Side-chain changes in a minibinder for YbeY

The target was the endoribonuclease YbeY from a Cellvibrionales bacterium.

Target sequence: MRLHLTVDRQHSINYLPTDELLQQWANSAYANHDEKITAEAALLIVDQATITQFNRDYRRQDKATNVLSFPANLSAIDGIIQLGDIIACAPIIHAEAEQQHKSINAHWAHMMIHSTLHLQNFDHSDTKEAQTMEALEISLLEQFGFRNPYLIAD

Starting minibinder: MLTEEQRAEKERLMNITLSKMRKGRAGFLKPMVELMLLGNKYMTPEEKEKVKKILSEELKGYKPYN

Backbone model:
Amino acid sequence: MRLHLTVDRQHSINYLPTDELLQQWANSAYANHDEKITAEAALLIVDQATITQFNRDYRRQDKATNVLSFPANLSAIDGIIQLGDIIACAPIIHAEAEQQHKSINAHWAHMMIHSTLHLQNFDHSDTKEAQTMEALEISLLEQFGFRNPYLIAD
Amino acid sequence: MLTEEQRAEKERLMNITLSKMRKGRAGFLKPMVELMLLGNKYMTPEEKEKVKKILSEELKGYKPYN
Repeated sequence: MRLHLTVDRQHSINYLPTDELLQQWANSAYANHDEKITAEAALLIVDQATITQFNRDYRRQDKATNVLSFPANLSAIDGIIQLGDIIACAPIIHAEAEQQHKSINAHWAHMMIHSTLHLQNFDHSDTKEAQTMEALEISLLEQFGFRNPYLIAD
Repeated sequence: MLTEEQRAEKERLMNITLSKMRKGRAGFLKPMVELMLLGNKYMTPEEKEKVKKILSEELKGYKPYN
């Protein structure tokens, strides 16, 4: 069971988690236990202006967001499955961590786990799906020593 | 106007982006964003609009998760 995450940093700020941490968090969320299958995914880290322009130019939405997951929805070929692409806006993720009184690593870990579950078509469009996905996120975050992100904080 | 080097880079990014979108839509975001940023610096509005139309059509009906 392995997910290899390629990380591309197109935004420079004072702190970002290492590629190794981002890989570790994403890999924890890979749900396929078939040891004959290796998964691959790509993460692109950008600033707010870049993701806003991307959404405007290619998605006809004039807004920024913290993360977007583009699942490839492919079967494995030669024991390798391409899960898809993630684009993440580092300034928004960091602002959210501050607003929620979380460490930057805790929020990045949540974003990587959340996005990787989405690449595998986990969803939260109804209550049961949301409960299943959130329970996985909570359990995986706890293994890294991070608290439940769905607790009320104020 | 694009220099010869810039034109070659545009064609490279365009070819890579389209190839990845058509072969299963994996690994396309990086070259797509690089192409968008290159367009911001060096392309005319007409050239940028041509690129946008091509890539938007390839992304048509594709719904990412938030």

All structures and rankings here were computed rather than measured, so every statement about binding is a prediction.

The first step made the substitution A26->E, in a binder loop, and the result ranked far worse than the starting design. Alanine had rested against the target's Q82, and glutamate kept that contact. The neighboring binder residue, G27, hydrogen bonded to the target's D85, so the new negative charge may have been too close to an existing one. The starting design stayed in place.

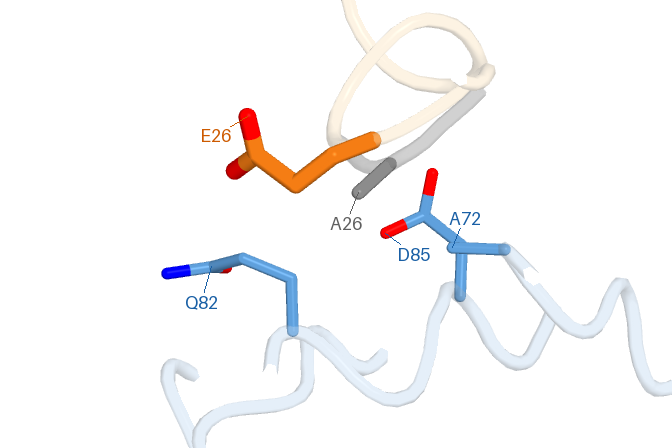
The A26->E substitution near target A72, Q82 and D85, with the old side chain in gray, the new one in orange and target residues in blue. Each close-up shows one of several predicted models, with close polar atoms joined by dashes; the text follows the consensus of the predictions, so the two can differ.

Next, L29->I, in the binder's second helix, ranked worse. Leucine had sat among the target's F54, F70, D85 and I87, with a backbone hydrogen bond to D85. Isoleucine kept all of this and also reached target L44, while binder M36 lost touch with target T50 and Y58. Isoleucine branches closer to the backbone, which may have made it a poorer fit.

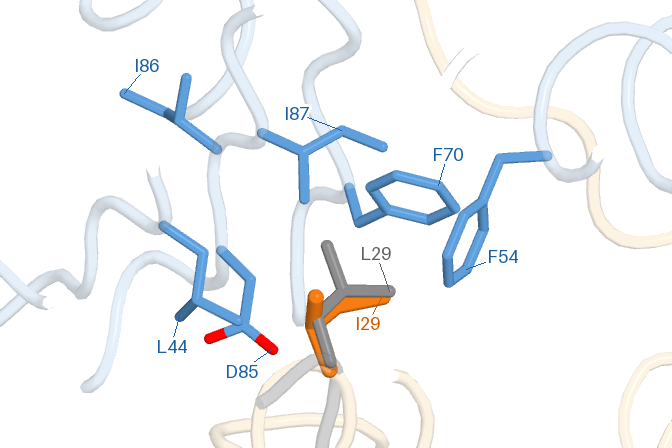
L29->I among target L44, F54, F70, D85 and I87.

V33->G, a turn further along that helix, ranked far worse. Valine had leaned on the target's L44, whereas glycine only grazed L44 and Q10. Removing the side chain probably left hydrophobic surface uncovered, and glycine also tends to destabilize helices.

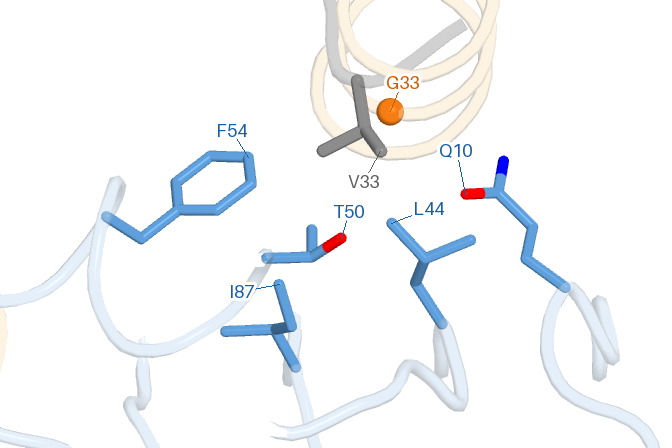
V33->G with target Q10, L44, T50, F54 and I87.

In the binder's third helix, S56->H also ranked far worse. Serine had made a hydrogen bond to the backbone of the target's D57. Histidine lost it and made only faint contact with target D57 and Y58. A short hydroxyl side chain can reach a nearby backbone at an angle that a bulky ring may be unable to match.

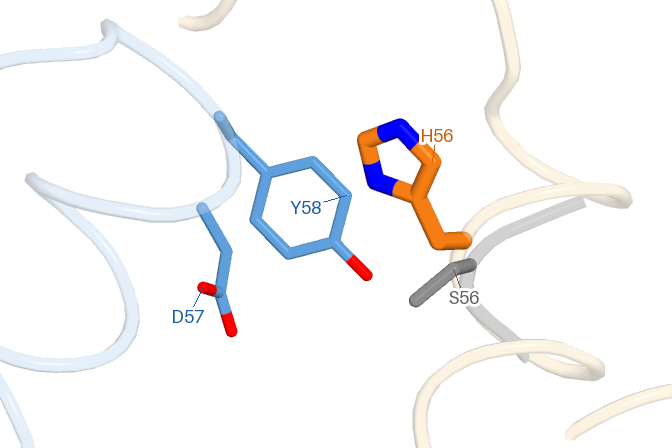
S56->H beside target D57 and Y58.

The following step, M36->K in the second helix, produced a design that ranked far worse. Methionine had stretched across the target's T50, Q53, F54 and Y58. Lysine retained only F54 from that group and formed a salt bridge with target D57. The new charge pair apparently did not repay the lost packing, perhaps because salt bridges near the surface must compete with water.

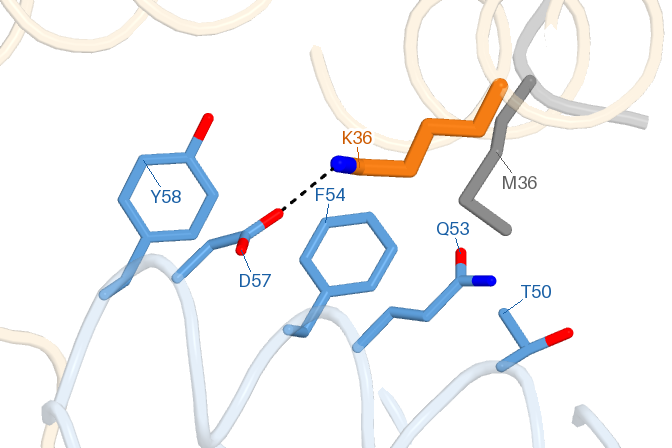
M36->K with target T50, Q53, F54, D57 and Y58.

With L55->F, in the third helix, the design ranked worse. Leucine had lain against the target's Y58, but phenylalanine hardly met it, and binder K52 lost its contact with Y58 too. Two aromatic rings can pack well, though only at a suitable angle, which this position did not seem to offer.

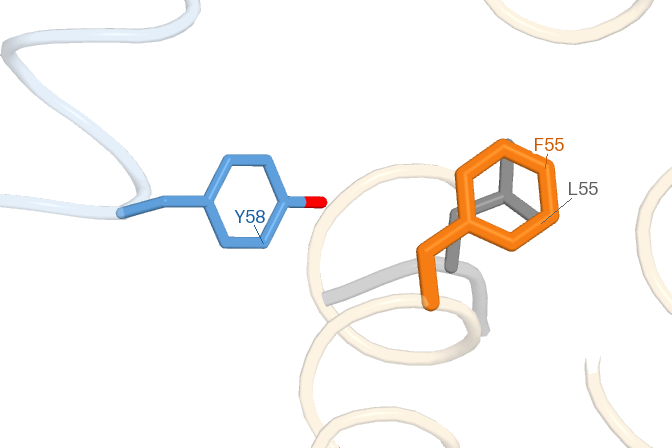
L55->F next to target Y58.

L29->M ranked worse than the best design so far, which was still the starting one. Methionine touched the same target residues as leucine, F54, F70, D85 and I87, and kept the backbone bond to D85, so the contacts did not explain the drop. As with isoleucine, being hydrophobic and similar in size was not enough, suggesting that leucine's particular shape mattered.

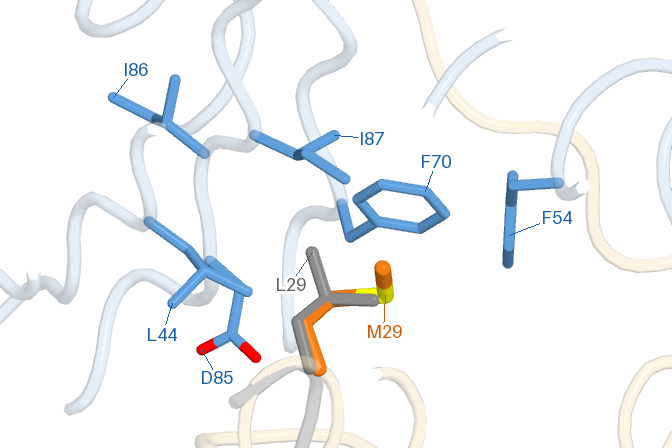
L29->M surrounded by target L44, F54, F70, D85 and I87.

K23->F, in the binder's first helix, ranked far worse. Lysine had only brushed the target's L74, and phenylalanine found no consistent partner on the target. Elsewhere, binder M36 lost target T50 and Y58, and binder N40 lost its hydrogen bond to target Q53. The local contacts accounted for little of this, so the effect may have been indirect.

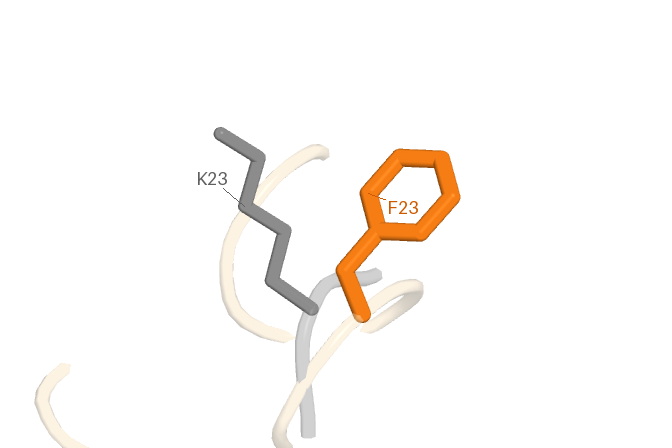
K23->F, with no target residue close enough to be drawn.

Back in the second helix, L29->T ranked far worse. The prediction no longer placed the binder on the target with confidence, so no new contacts could be read from it. Threonine is shorter and more polar than leucine, and it plausibly could not fill the space among the target's F54, F70 and I87.

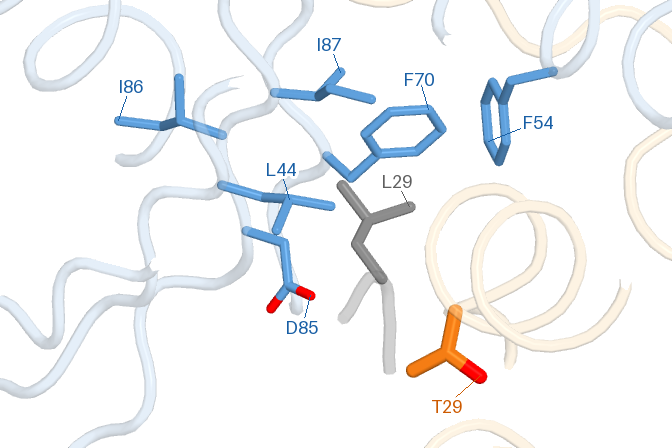
L29->T, with the variant laid onto the earlier design's pose, among target L44, F54, F70, D85 and I87.

At the same position, L29->Y ranked far worse too. Tyrosine still touched the target's D85 and I87, but it exchanged F54 and F70 for A42 and L44 and lost the backbone hydrogen bond to D85. The ring seemed unable to sit where leucine had. Across these substitutions, changes of shape were costly, and large changes of size or polarity were costlier still.

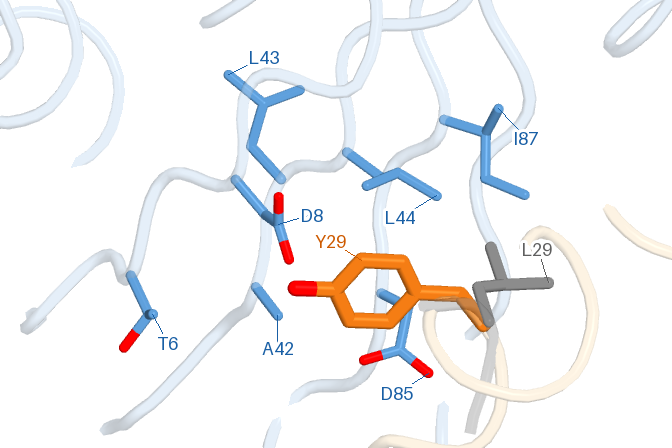
L29->Y with target A42, L44, D85 and I87.

The step V33->H ranked far worse. Where valine had met only the target's L44, histidine reached Q10, L44, T50 and F54. Touching more residues did not help, possibly because a polar ring was crowded against largely nonpolar surface. Together with the glycine result, this pointed to a compact hydrophobic side chain at binder position 33.

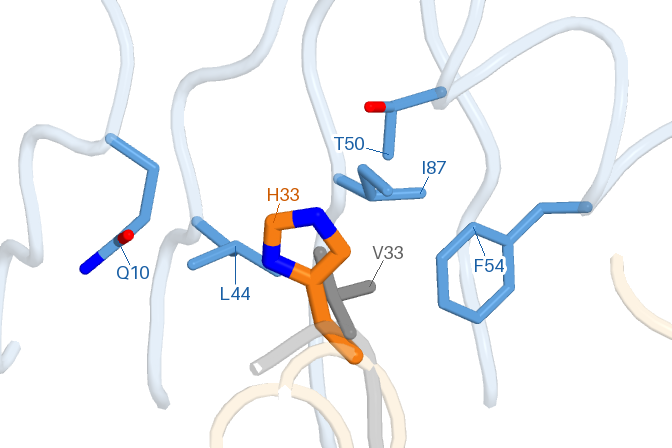
V33->H among target Q10, L44, T50, F54 and I87.

M36->S gave a design that ranked far worse. Serine made a hydrogen bond to the target's Q53 but gave up methionine's packing against T50, Q53, F54 and Y58. As with lysine, a new polar interaction appeared to be a poor trade for nonpolar cover over this patch.

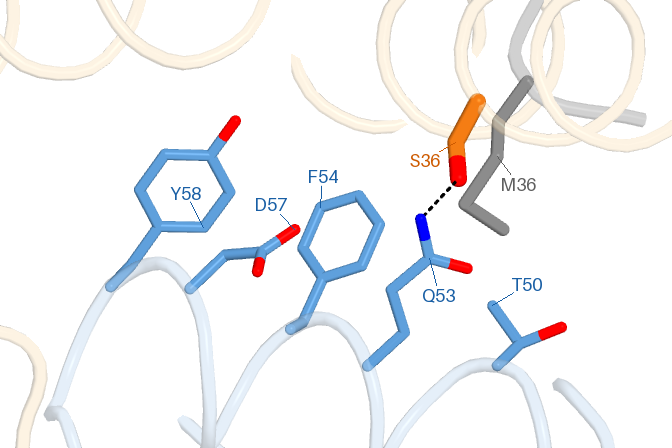
M36->S facing target T50, Q53, F54, D57 and Y58.

L59->F, in the third helix, ranked better and became the best design so far. Leucine had only skimmed the target's Y58, and phenylalanine had no consistent target contact in this prediction, so direct contacts did not explain the gain. Elsewhere, binder F28 gained contact with target D85 and binder N66 with target L68, while binder E34 no longer sat close to the like-charged target D8. The larger side chain may have changed how the binder settled. F59 was carried forward.

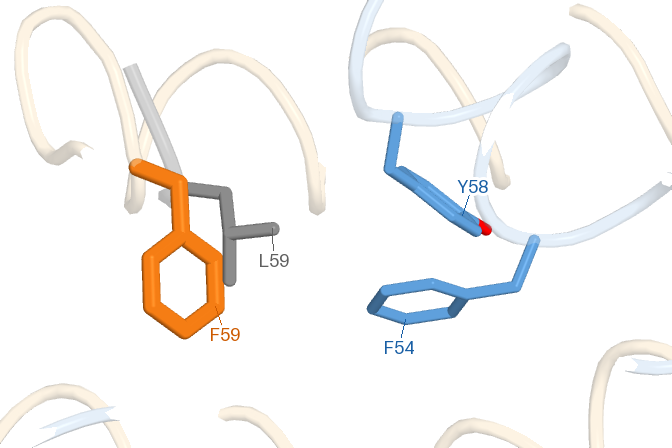
L59->F near target F54 and Y58.

On that new background, K30->H in the second helix ranked far worse. Lysine had formed a salt bridge with the target's D8, which a shorter, mostly uncharged histidine was poorly suited to keep. The binder shifted on the target, leaving H30 against target F70 with a backbone bond to D85, while binder G27 and F28 lost their respective contacts with D85 and F70. The salt bridge may have helped hold the helix in register.

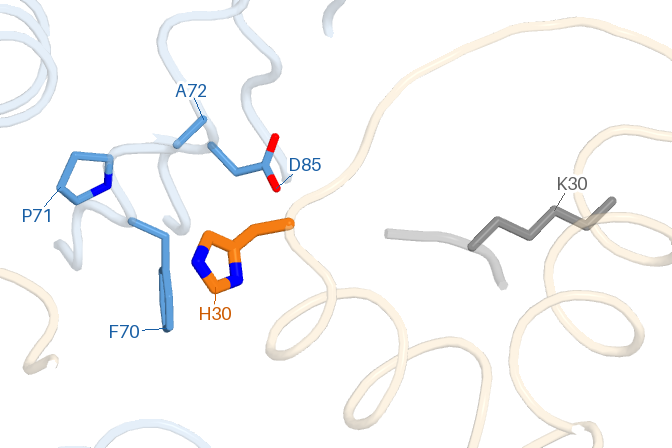
K30->H, with the old binder laid onto the new pose, near target F70, P71, A72 and D85.

Y65->F, in the binder's C-terminal loop, ranked better. Phenylalanine kept tyrosine's backbone hydrogen bond to the target's S69 and its packing against P71, H118 and D123, but lost the contact and hydrogen bond with N121. Across the interface, binder A26 now met target A41 and G84 and bonded through its backbone to Q82. The ring seemed to be the useful part at position 65, and the hydroxyl may have cost more to bury than its bond returned. The design with both F59 and F65 became the best design so far.

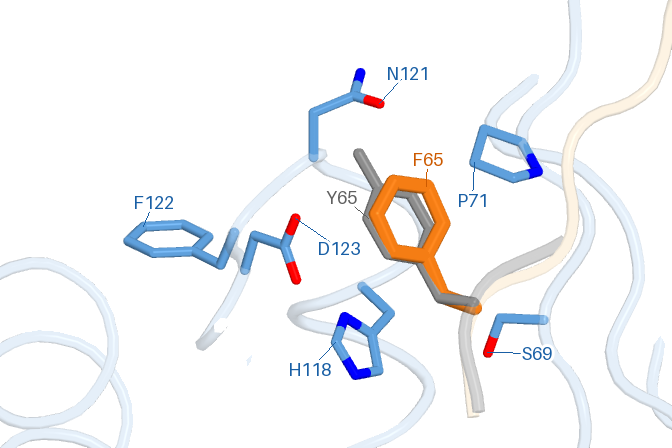
Y65->F with target S69, P71, H118, N121 and D123.

In the same loop, K63->R ranked far worse. Lysine had lightly touched the target's S69, F70 and P71, whereas arginine made no lasting contact. The positive charge was preserved and no other contact changes stood out, leaving the size of the drop unexplained.

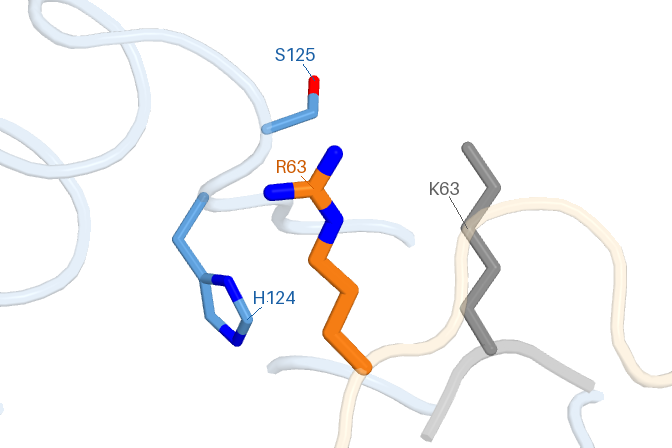
K63->R, with the old binder laid onto the new pose, near target H124 and S125.

G27->L, in the loop before the second helix, ranked far worse. Glycine had hydrogen bonded through its backbone to the target's D85, and with leucine the model could not settle on a reliable placement for the binder. Glycine allows close approach and backbone angles that other residues resist, and either property could have been needed here.

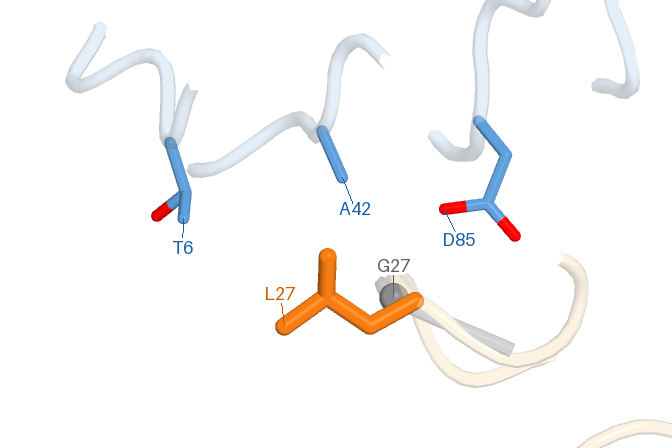
G27->L beside target T6, A42 and D85.

The substitution M36->I ranked worse, a milder drop than lysine or serine had caused on the earlier background. Methionine in the best design so far touched the target's Q53 and F54, and isoleucine kept both and added Y58. The contacts alone did not explain the loss. Staying hydrophobic probably limited the damage, while methionine's longer, flexible chain may have fitted the surface more comfortably.

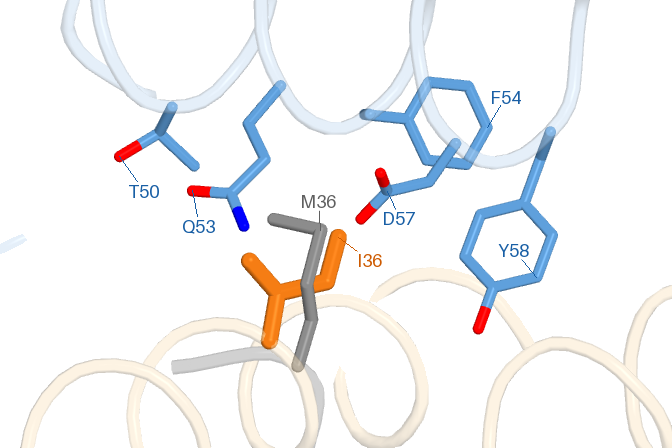
M36->I against target T50, Q53, F54, D57 and Y58.

K30->F ranked far worse. Lysine had lain along the target's D8 and L44 and paired its charge with D8. Phenylalanine touched D8 and Q10, but lost L44 and could not form the salt bridge. Both substitutions at this position removed that charge pair, supporting the inference that it mattered.

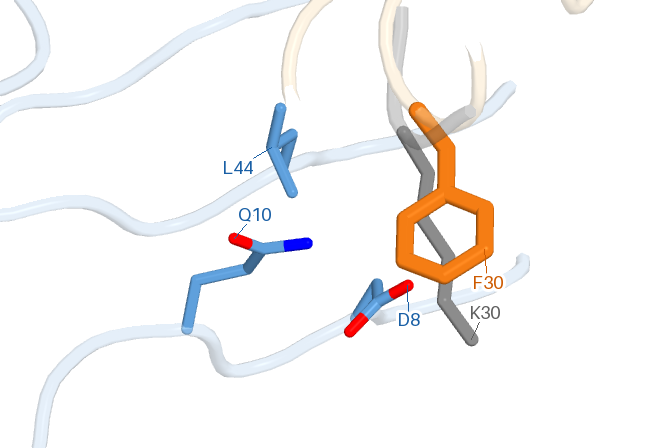
K30->F with target D8, Q10 and L44.

The best design overall carried L59->F and Y65->F and ranked far better than the start, with a confidently predicted interface. In this model, binder F59 did rest against the target's F54, Y58 and F70. That contact had not been consistent when the substitution was introduced, so it offered only a tentative explanation for the earlier gain.

Final minibinder: MLTEEQRAEKERLMNITLSKMRKGRAGFLKPMVELMLLGNKYMTPEEKEKVKKILSEEFKGYKPFN

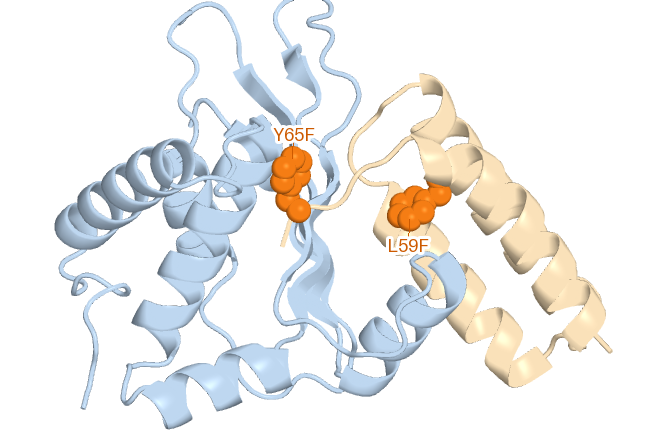
The final complex, with the target in pale blue, the binder in pale orange and the side chains that differ from the start as orange spheres.

Taken together, the predictions favored a binder that covered the target's F54, Y58, F70, I87 and L44 with closely fitting hydrophobic side chains. On the binder, that meant leucine at 29, valine at 33, methionine at 36, leucine at 55 and phenylalanine at 59, supported by F28, M32 and Y62, which were never varied. At binder position 65, phenylalanine was preferred to tyrosine against the target's P71, H118 and D123.

The favored polar contacts were specific. The backbone of binder residues 27 to 29 bonded to target D85, with glycine at 27 and alanine at 26, while the backbone of binder residues 65 and 66 bonded to target S69, H114 and H118. Binder K30 paired with target D8, and the untested binder K52 with target D57. Serine was preferred to histidine at binder position 56, and lysine was best left at 23 and 63, for reasons the contacts did not reveal.

The predictions argued against glutamate at binder position 26, a bulky residue at 27, losing the positive charge at 30, and trading hydrophobic packing for polar groups at 29, 33 or 36. Even similar hydrophobic replacements ranked worse at 29 and 36, so on this target the models appeared to favor a precise fit over simply touching more residues.